# Side-chain swaps in a nanobody against a Flavobacterium SRPBCC protein

The target was an SRPBCC domain-containing protein from Flavobacterium sp.

Target sequence: MTTVSTTIKNKTVAEVWEFFTNPKHVINWNFAGEDWHCPKAENQLEVGKSFTYRMEAKDGESGFNFTGIYTEIEPFSKINYVLADERKILITFTEIENGIEIIEKFDPENENPENLQQEGWQMILNNLKKYIEKN

Starting nanobody, numbered sequentially: EVQLVESGGGLVQAGESLRLSCAASGSILSIYDVGWYRQPPGKQREGVAAIGPTGITWYAESVKGRFAISKANAKNTVYLQMNSLRPEDTAVYYCKVWRFTVSYWGQGTQVTVSS

Predicted structure:
């Protein structure tokens, strides 16, 4: 599995959870790079239910839906889900000395280089940090 | 729609160099990951080299130190410099751009390396 992480300052884990899971917030951070945006998000945060986040290039030429099905949820602590091809994503939220640590572990796909996949996932987490710490 | 056109393939002798180019429609190389893939005769397509929008690169182990990927965003073009070519580098070389599940492929250019 590939790992990305960030640390959120000056927020409680409940606040970070809200920013991470509520579609009204997800649309502001769930994209990799400033040439992309997330115009729509839907999330049923229950085991066996799904989320769908629409991601689009700002040039209007490309877009896709990012969809997962939840396999485990421990409120304020853990979110696990799978993609359509059964690749796993494991997310933890941990209170640490200087804030909230978010760790995402994911199964990379085998067609494209893993380090470029990791960069994309890390860029999204960096957007999340920026968004949370401004609000 | 994204369009990709490869050029620069051909027949060369082992030890020689070749430079592939991939011209992309629109200003897309700052938006997508881009790379070169190849399909050797009778084998599955495999990754060769890639470069992300921020400039992070990747190379297959078999080409490290011999091949170099680069891009010129102002020209909307990605390059693959192939040095010290070997007969096992013989393949159809494809340009690809992608972001998660979205991808676009070129039609490919043949590279043949004779011994």
């Amino acid at each position: 599995m590939t790992t990305v992480s960030t640390t959120i300052k000056n927020k409680t884990v409940a606040e970070v959870w809200e920013f991470f899971t509520n579609p009204k917030h997800v649309i502001n951070w769930n994209f990799a790079g400033e040439d992309w945006h997330c115009p729509k998000a839907e999330n049923q945060l229950e085991v066996g239910k799904s989320f769908t986040y629409r991601m689009e290039a700002k040039d209007g030429e490309s877009g896709f839906n990012f969809t997962g099905i939840y396999t485990e949820i421990e409120p304020f602590s853990k979110i696990n889900y799978v993609l359509a091809d059964e690749r796993k994503i494991l997310i933890t939220f941990t209170e640490i000395e200087n804030g909230i640590e978010i760790i995402e572990k994911f199964d990379p796909e085998n067609e494209n280089p893993e380090n470029l996949q990791q960069e994309g996932w890390q860029m999204i987490l960096n957007n999340l940090k920026k968004y949370i710490e401004k609000n | 729609e994204v369009q990709l056109v490869e050029s620069g393939g051909g027949l060369v002798q082992a030890g020689e160099s070749l430079r592939l180019s991939c011209a992309a429609s629109g200003s897309i190389l700052s938006i997508y990951d881009v790379g070169w893939y190849r399909q050797p005769p009778g084998k599955q397509r495999e990754g060769v080299a890639a470069i992300g929008p921020t400039g992070i690169t990747w190379y297959a182990e078999s080409v490290k130190g011999r091949f170099a990927i680069s891009k010129a965003n102002a020209k909307n073009t990605v390059y693959l410099q192939m040095n010290s070519l070997r007969p096992e580098d013989t393949a159809v070389y494809y340009c690809k751009v992608w972001r998660f599940t979205v991808s676009y492929w070129g039609q490919g250019t043949q590279v043949t390396v004779s011994s």

All structures and effects on binding were computed, and none was measured experimentally.

## Thr54 to Asn, Phe100 to Ile, Tyr104 to His

In the binder, Thr54 (CDR2) hydrogen-bonded to target Glu119. In CDR3, Phe100 lay against target Phe64 and Tyr104 hydrogen-bonded to target Ser62.

The mutant was predicted to bind far more weakly than the starting baseline. Asn54 kept its bond, Ile100 moved to target Met55 and Phe66, and His104 found no stable partner. Either CDR3 swap may have been responsible.

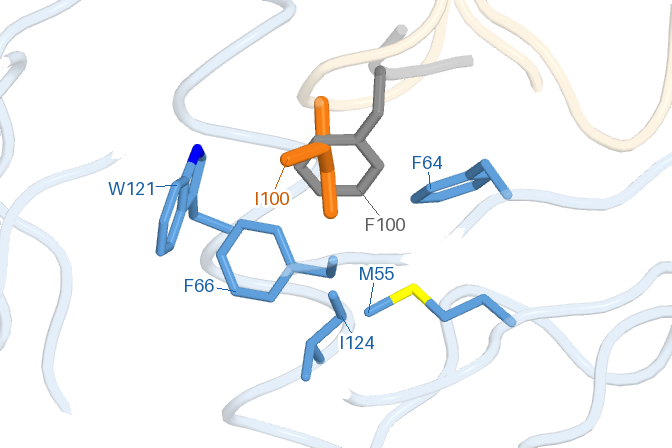
Phe100 to Ile near target Met55, Phe64 and Phe66, with the old side chain gray, the new orange and target residues blue. Each close-up shows one of several predicted models, with close polar atoms joined by dashes; the text counts only contacts that most of the models share.

## Tyr32 to Glu, Gly52 to Asn, Trp58 to Leu

Binder Tyr32 (CDR1) touched target Trp36 and hydrogen-bonded to Ser62. In CDR2, Gly52 grazed target Leu116, while Trp58 covered target Pro113 and Asn115.

These swaps were predicted to impair binding severely. No reliable pose emerged, leaving the cause unresolved.

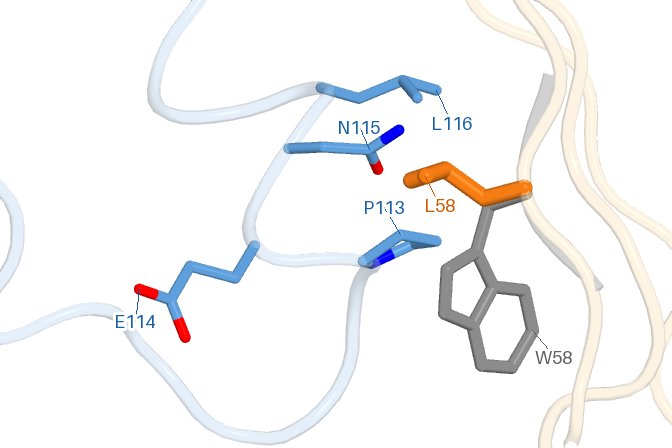
Trp58 to Leu, overlaid on the earlier design's pose, near target Pro113, Asn115 and Leu116.

## Ser30 to Arg, Thr101 to Glu

Binder Ser30 (CDR1) and Thr101 (CDR3) only brushed target Asp35 and Phe64, respectively.

The pair was expected to enhance affinity and became the baseline. Arg30 formed a salt bridge with Asp35, Glu101 settled against Phe64, and binder Phe100 gained target Ala32, Gly120 and Ile124. Both charge pairing and fuller nonpolar packing plausibly contributed.

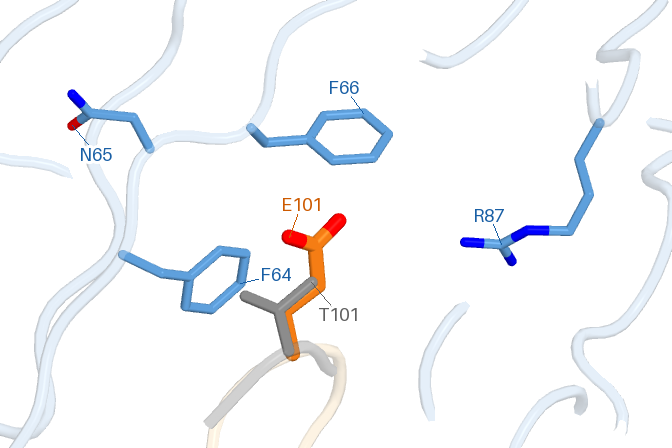
Thr101 to Glu near target Phe64, Phe66 and Arg87.

## Ile31 to Lys

Binder Ile31 (CDR1) rested against target Asp35, Trp36 and Asp59, with a backbone hydrogen bond to Trp36.

Predicted to bind more tightly, this mutant was carried forward. Lys31 retained the backbone bond and formed salt bridges with target Asp59 and Glu61. A positive charge apparently suited this acidic patch, outweighing lost hydrogen bonds from binder Glu1 and Tyr104.

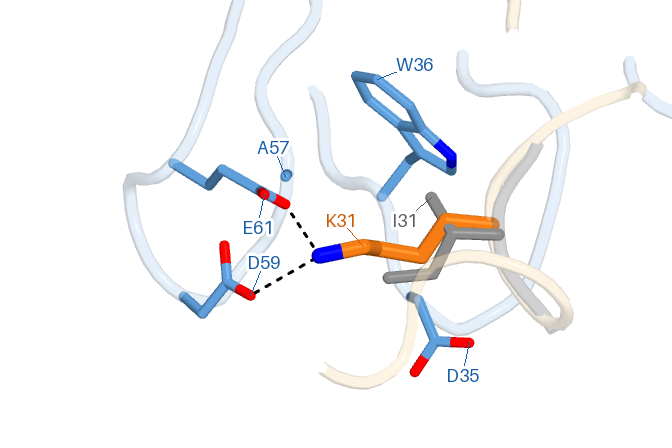
Ile31 to Lys near target Asp35, Trp36, Asp59 and Glu61.

## Asp33 to Gly, Trp58 to Met

Binder Asp33 (CDR1) touched target Leu116 and sat near the like charge of Glu119. Binder Trp58 still covered target Pro113 and Asn115.

The mutant ranked far worse and could not be placed with confidence. Glycine may have loosened CDR1 despite removing a repulsion, but neither swap was tested alone.

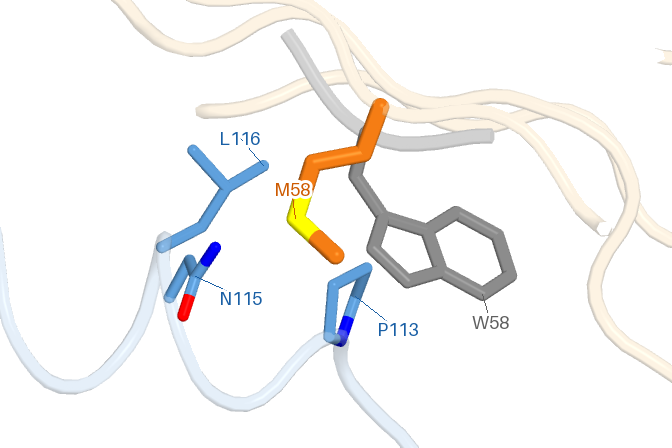
Trp58 to Met near target Pro113, Asn115 and Leu116.

## Tyr32 to Leu, Arg99 to Gly, Phe100 to Gly

Binder Tyr32 contacted target Trp36 and Ser62. In CDR3, Arg99 engaged target Ala32, Trp36 and Glu119, while Phe100 filled a largely nonpolar site including target Phe64, Trp121 and Ile124.

Together the swaps were predicted to destabilize the complex. Leu32 kept Trp36, but both glycines merely skimmed Phe64. New hydrogen bonds from binder Ser27 and Ile28 apparently could not offset the missing side chains.

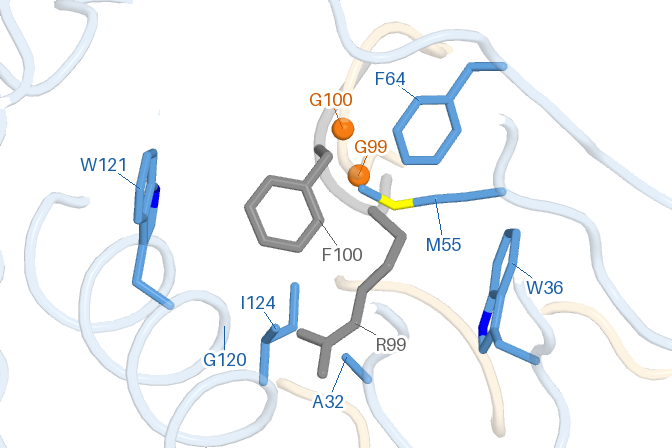
Arg99 to Gly and Phe100 to Gly near target Trp36, Phe64, Trp121 and Ile124.

## Tyr32 to Val, Trp58 to Pro, Tyr104 to His

These binder aromatics respectively met target Trp36 and Ser62, Pro113 and Asn115, and Ser62.

Affinity was expected to fall sharply, and the model gave no dependable pose. Proline may have distorted the binder's backbone, although the other swaps could also explain the loss.

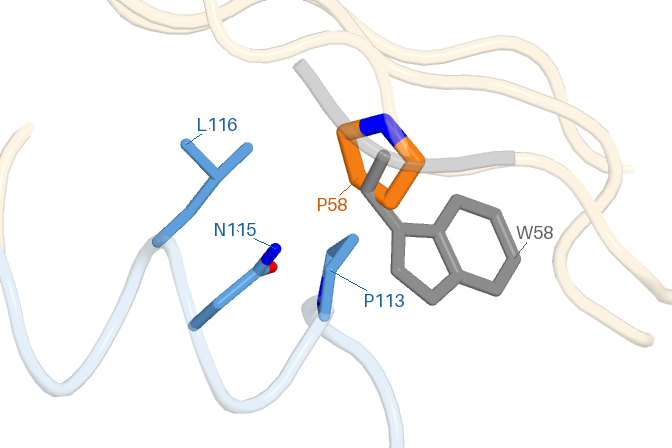
Trp58 to Pro near target Pro113, Asn115 and Leu116.

## Trp58 to Asp

This swap changed only the binder ring lying over target Pro113 and Asn115.

Predicted binding was essentially unchanged, and the baseline was retained. Asp58 touched the same residues, and binder Ala50 gained contact with Pro113. The large ring therefore seemed dispensable, cautioning against blaming its removal alone for earlier losses.

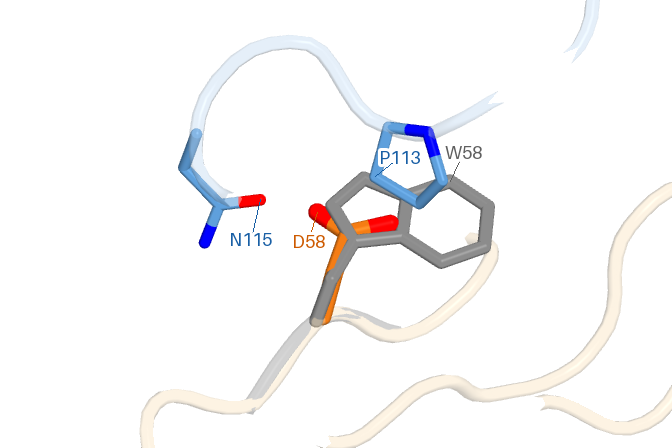
Trp58 to Asp near target Pro113 and Asn115.

## Ile28 to Leu, Lys96 to Asn, Tyr104 to Val

Binder Ile28 (CDR1) grazed target Glu61. Lys96 (CDR3) formed a salt bridge with target Glu111 and a hydrogen bond with Asn112, while Tyr104 leaned on target Ser62.

Weaker binding was predicted. Leu28 only brushed target Asp59, Asn96 scarcely reached Asn112, and Val104 had no lasting contact. Binder Lys31 also lost its bridge to Glu61, so reduced charge pairing was a likely contributor.

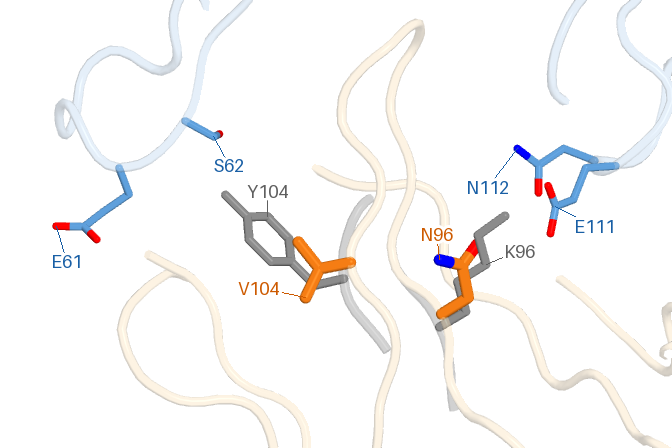
Lys96 to Asn and Tyr104 to Val near target Ser62, Glu111 and Asn112.

## Lys96 to Tyr, Glu101 to Tyr

Binder Lys96 held target Glu111 and Asn112, and binder Glu101 lay against target Phe64.

This mutant ranked worse than the baseline. Tyr101 added contact with target Phe66, but Tyr96 made only glancing contact with the lysine's partners. The loss of that salt bridge, shared with the preceding mutant, suggested that position 96 needed its charge.

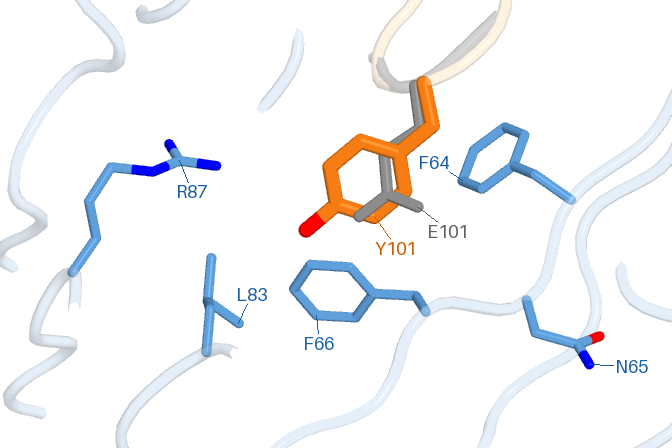
Glu101 to Tyr near target Phe64, Phe66 and Arg87.

## Tyr32 to Phe, Ile56 to Leu, Arg99 to His

Binder Tyr32 contacted target Trp36 and Ser62, and Ile56 (CDR2) touched target Leu116 and Glu119. Arg99 hydrogen-bonded to the backbone of target Ala32, touched Trp36 and paired with Glu119.

The combination was predicted to improve binding and became the baseline. Phe32 kept Trp36, Leu56 added target Asn115, and His99 nestled among target Ala32, Trp36 and Phe64. Binder Thr54 regained Glu119, and Glu101 formed a salt bridge with target Arg87. These gains apparently outweighed the lost polar contacts, though no single swap could be credited.

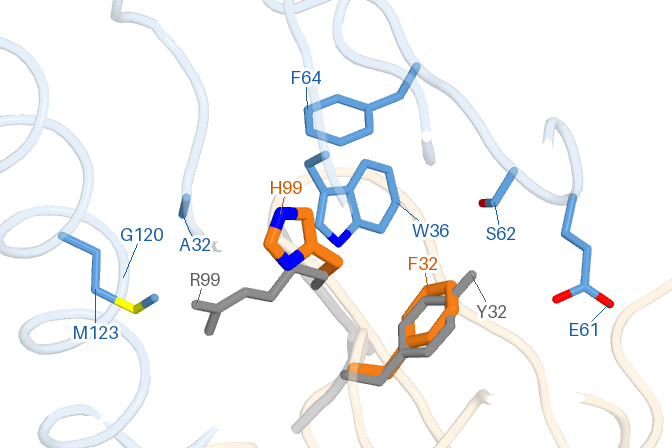
Arg99 to His and Tyr32 to Phe near target Ala32, Trp36, Ser62 and Phe64.

## Arg30 to Asn, Phe32 to Leu, Trp98 to Tyr

Binder Arg30 paired with target Asp35, Phe32 rested on target Trp36, and Trp98 (CDR3) spanned target Asn112, Pro113 and Leu116.

The complex was predicted to be greatly destabilized. Leu32 still touched Trp36, but Asn30 lost the salt bridge and Tyr98 retained only Asn112. Weakening two separate patches probably compounded the cost.

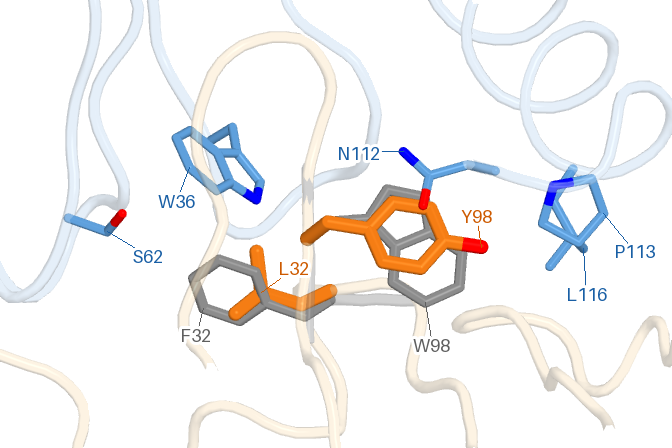
Trp98 to Tyr and Phe32 to Leu near target Trp36, Asn112, Pro113 and Leu116.

## Gly52 to Ser, Trp58 to Asp

Binder Gly52 lay just within reach of target Leu116, and Trp58 touched target Pro113.

The mutant ranked level with the baseline and was not adopted. Ser52 met Leu116 and hydrogen-bonded to target Glu119, while Asp58 kept Pro113. The added bond may simply have replaced one with water.

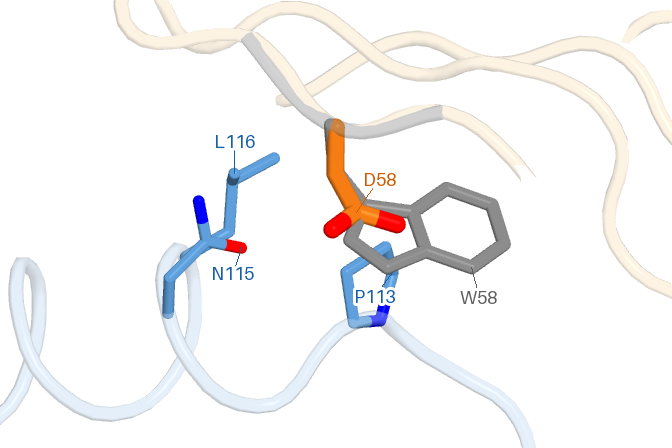
Trp58 to Asp near target Pro113, Asn115 and Leu116.

## Thr54 to Leu

Binder Thr54 lay against target Glu119 and hydrogen-bonded to it.

Expected affinity hardly moved, so the baseline stood. Leu54 gave up the bond but touched Glu119 and target Met123, apparently an even trade of polar for nonpolar contact.

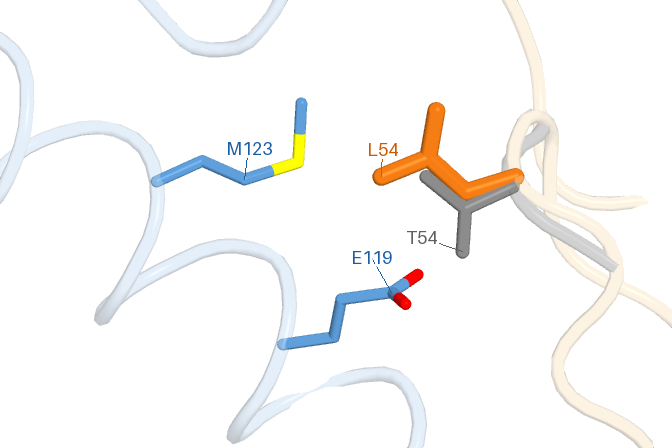
Thr54 to Leu near target Glu119 and Met123.

## Thr57 to Ser, Trp58 to Gly

The backbone of binder Thr57 (CDR2) hydrogen-bonded to target Asn115, and Trp58 touched target Pro113.

The pair was predicted to impair binding. Ser57 preserved its bond, but Gly58 lost Pro113, and binder framework residue Tyr37 lost its hydrogen bond to the backbone of target Glu111. Since aspartate was tolerated, position 58 may have needed some side chain, though not a large one.

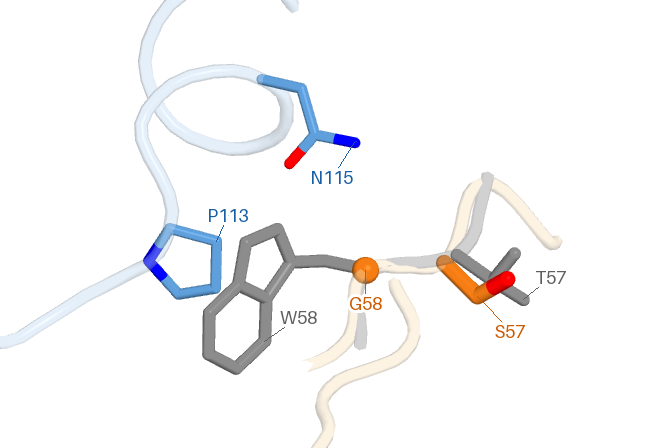
Trp58 to Gly and Thr57 to Ser near target Pro113 and Asn115.

## The overall best design

The best design carried Ser30 to Arg, Ile31 to Lys, Tyr32 to Phe, Ile56 to Leu, Arg99 to His and Thr101 to Glu. It was predicted to bind far more tightly than the starting nanobody, with a confidently modelled interface.

Its sequence: EVQLVESGGGLVQAGESLRLSCAASGSILRKFDVGWYRQPPGKQREGVAAIGPTGLTWYAESVKGRFAISKANAKNTVYLQMNSLRPEDTAVYYCKVWHFEVSYWGQGTQVTVSS

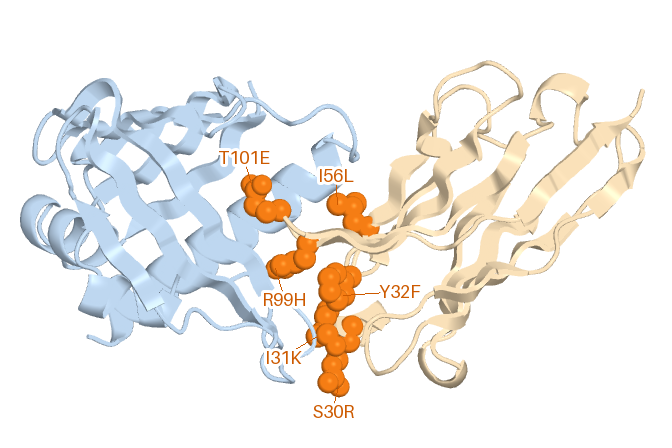
The whole complex, with the target pale blue, the binder pale orange and side chains differing from the start as orange spheres.

## What the target wants from a binder

The predictions favored complementary charges: binder Arg30 and Lys31 facing target Asp35, Asp59 and Glu61, binder Lys96 facing target Glu111, and binder Glu101 facing target Arg87. Only the benefit of Lys31 was shown in isolation.

They also favored rings at binder positions 32 and 99 against target Trp36, Phe100 beside target Phe64, Trp121 and Ile124, and Tyr104 at target Ser62. Binder Trp98 and Leu56 supplied packing around target Leu116, while Tyr37 and the Thr57 backbone provided nearby hydrogen bonds.

Binder position 54 tolerated leucine and position 58 aspartate, without predicted gain. Although the evidence came from combined swaps, the predictions argued against removing the charge at binder positions 30 or 96, shrinking the rings at 98, 100 or 104, replacing the ring at 32 with a nonaromatic side chain, and introducing glycine at 33, 58, 99 or 100.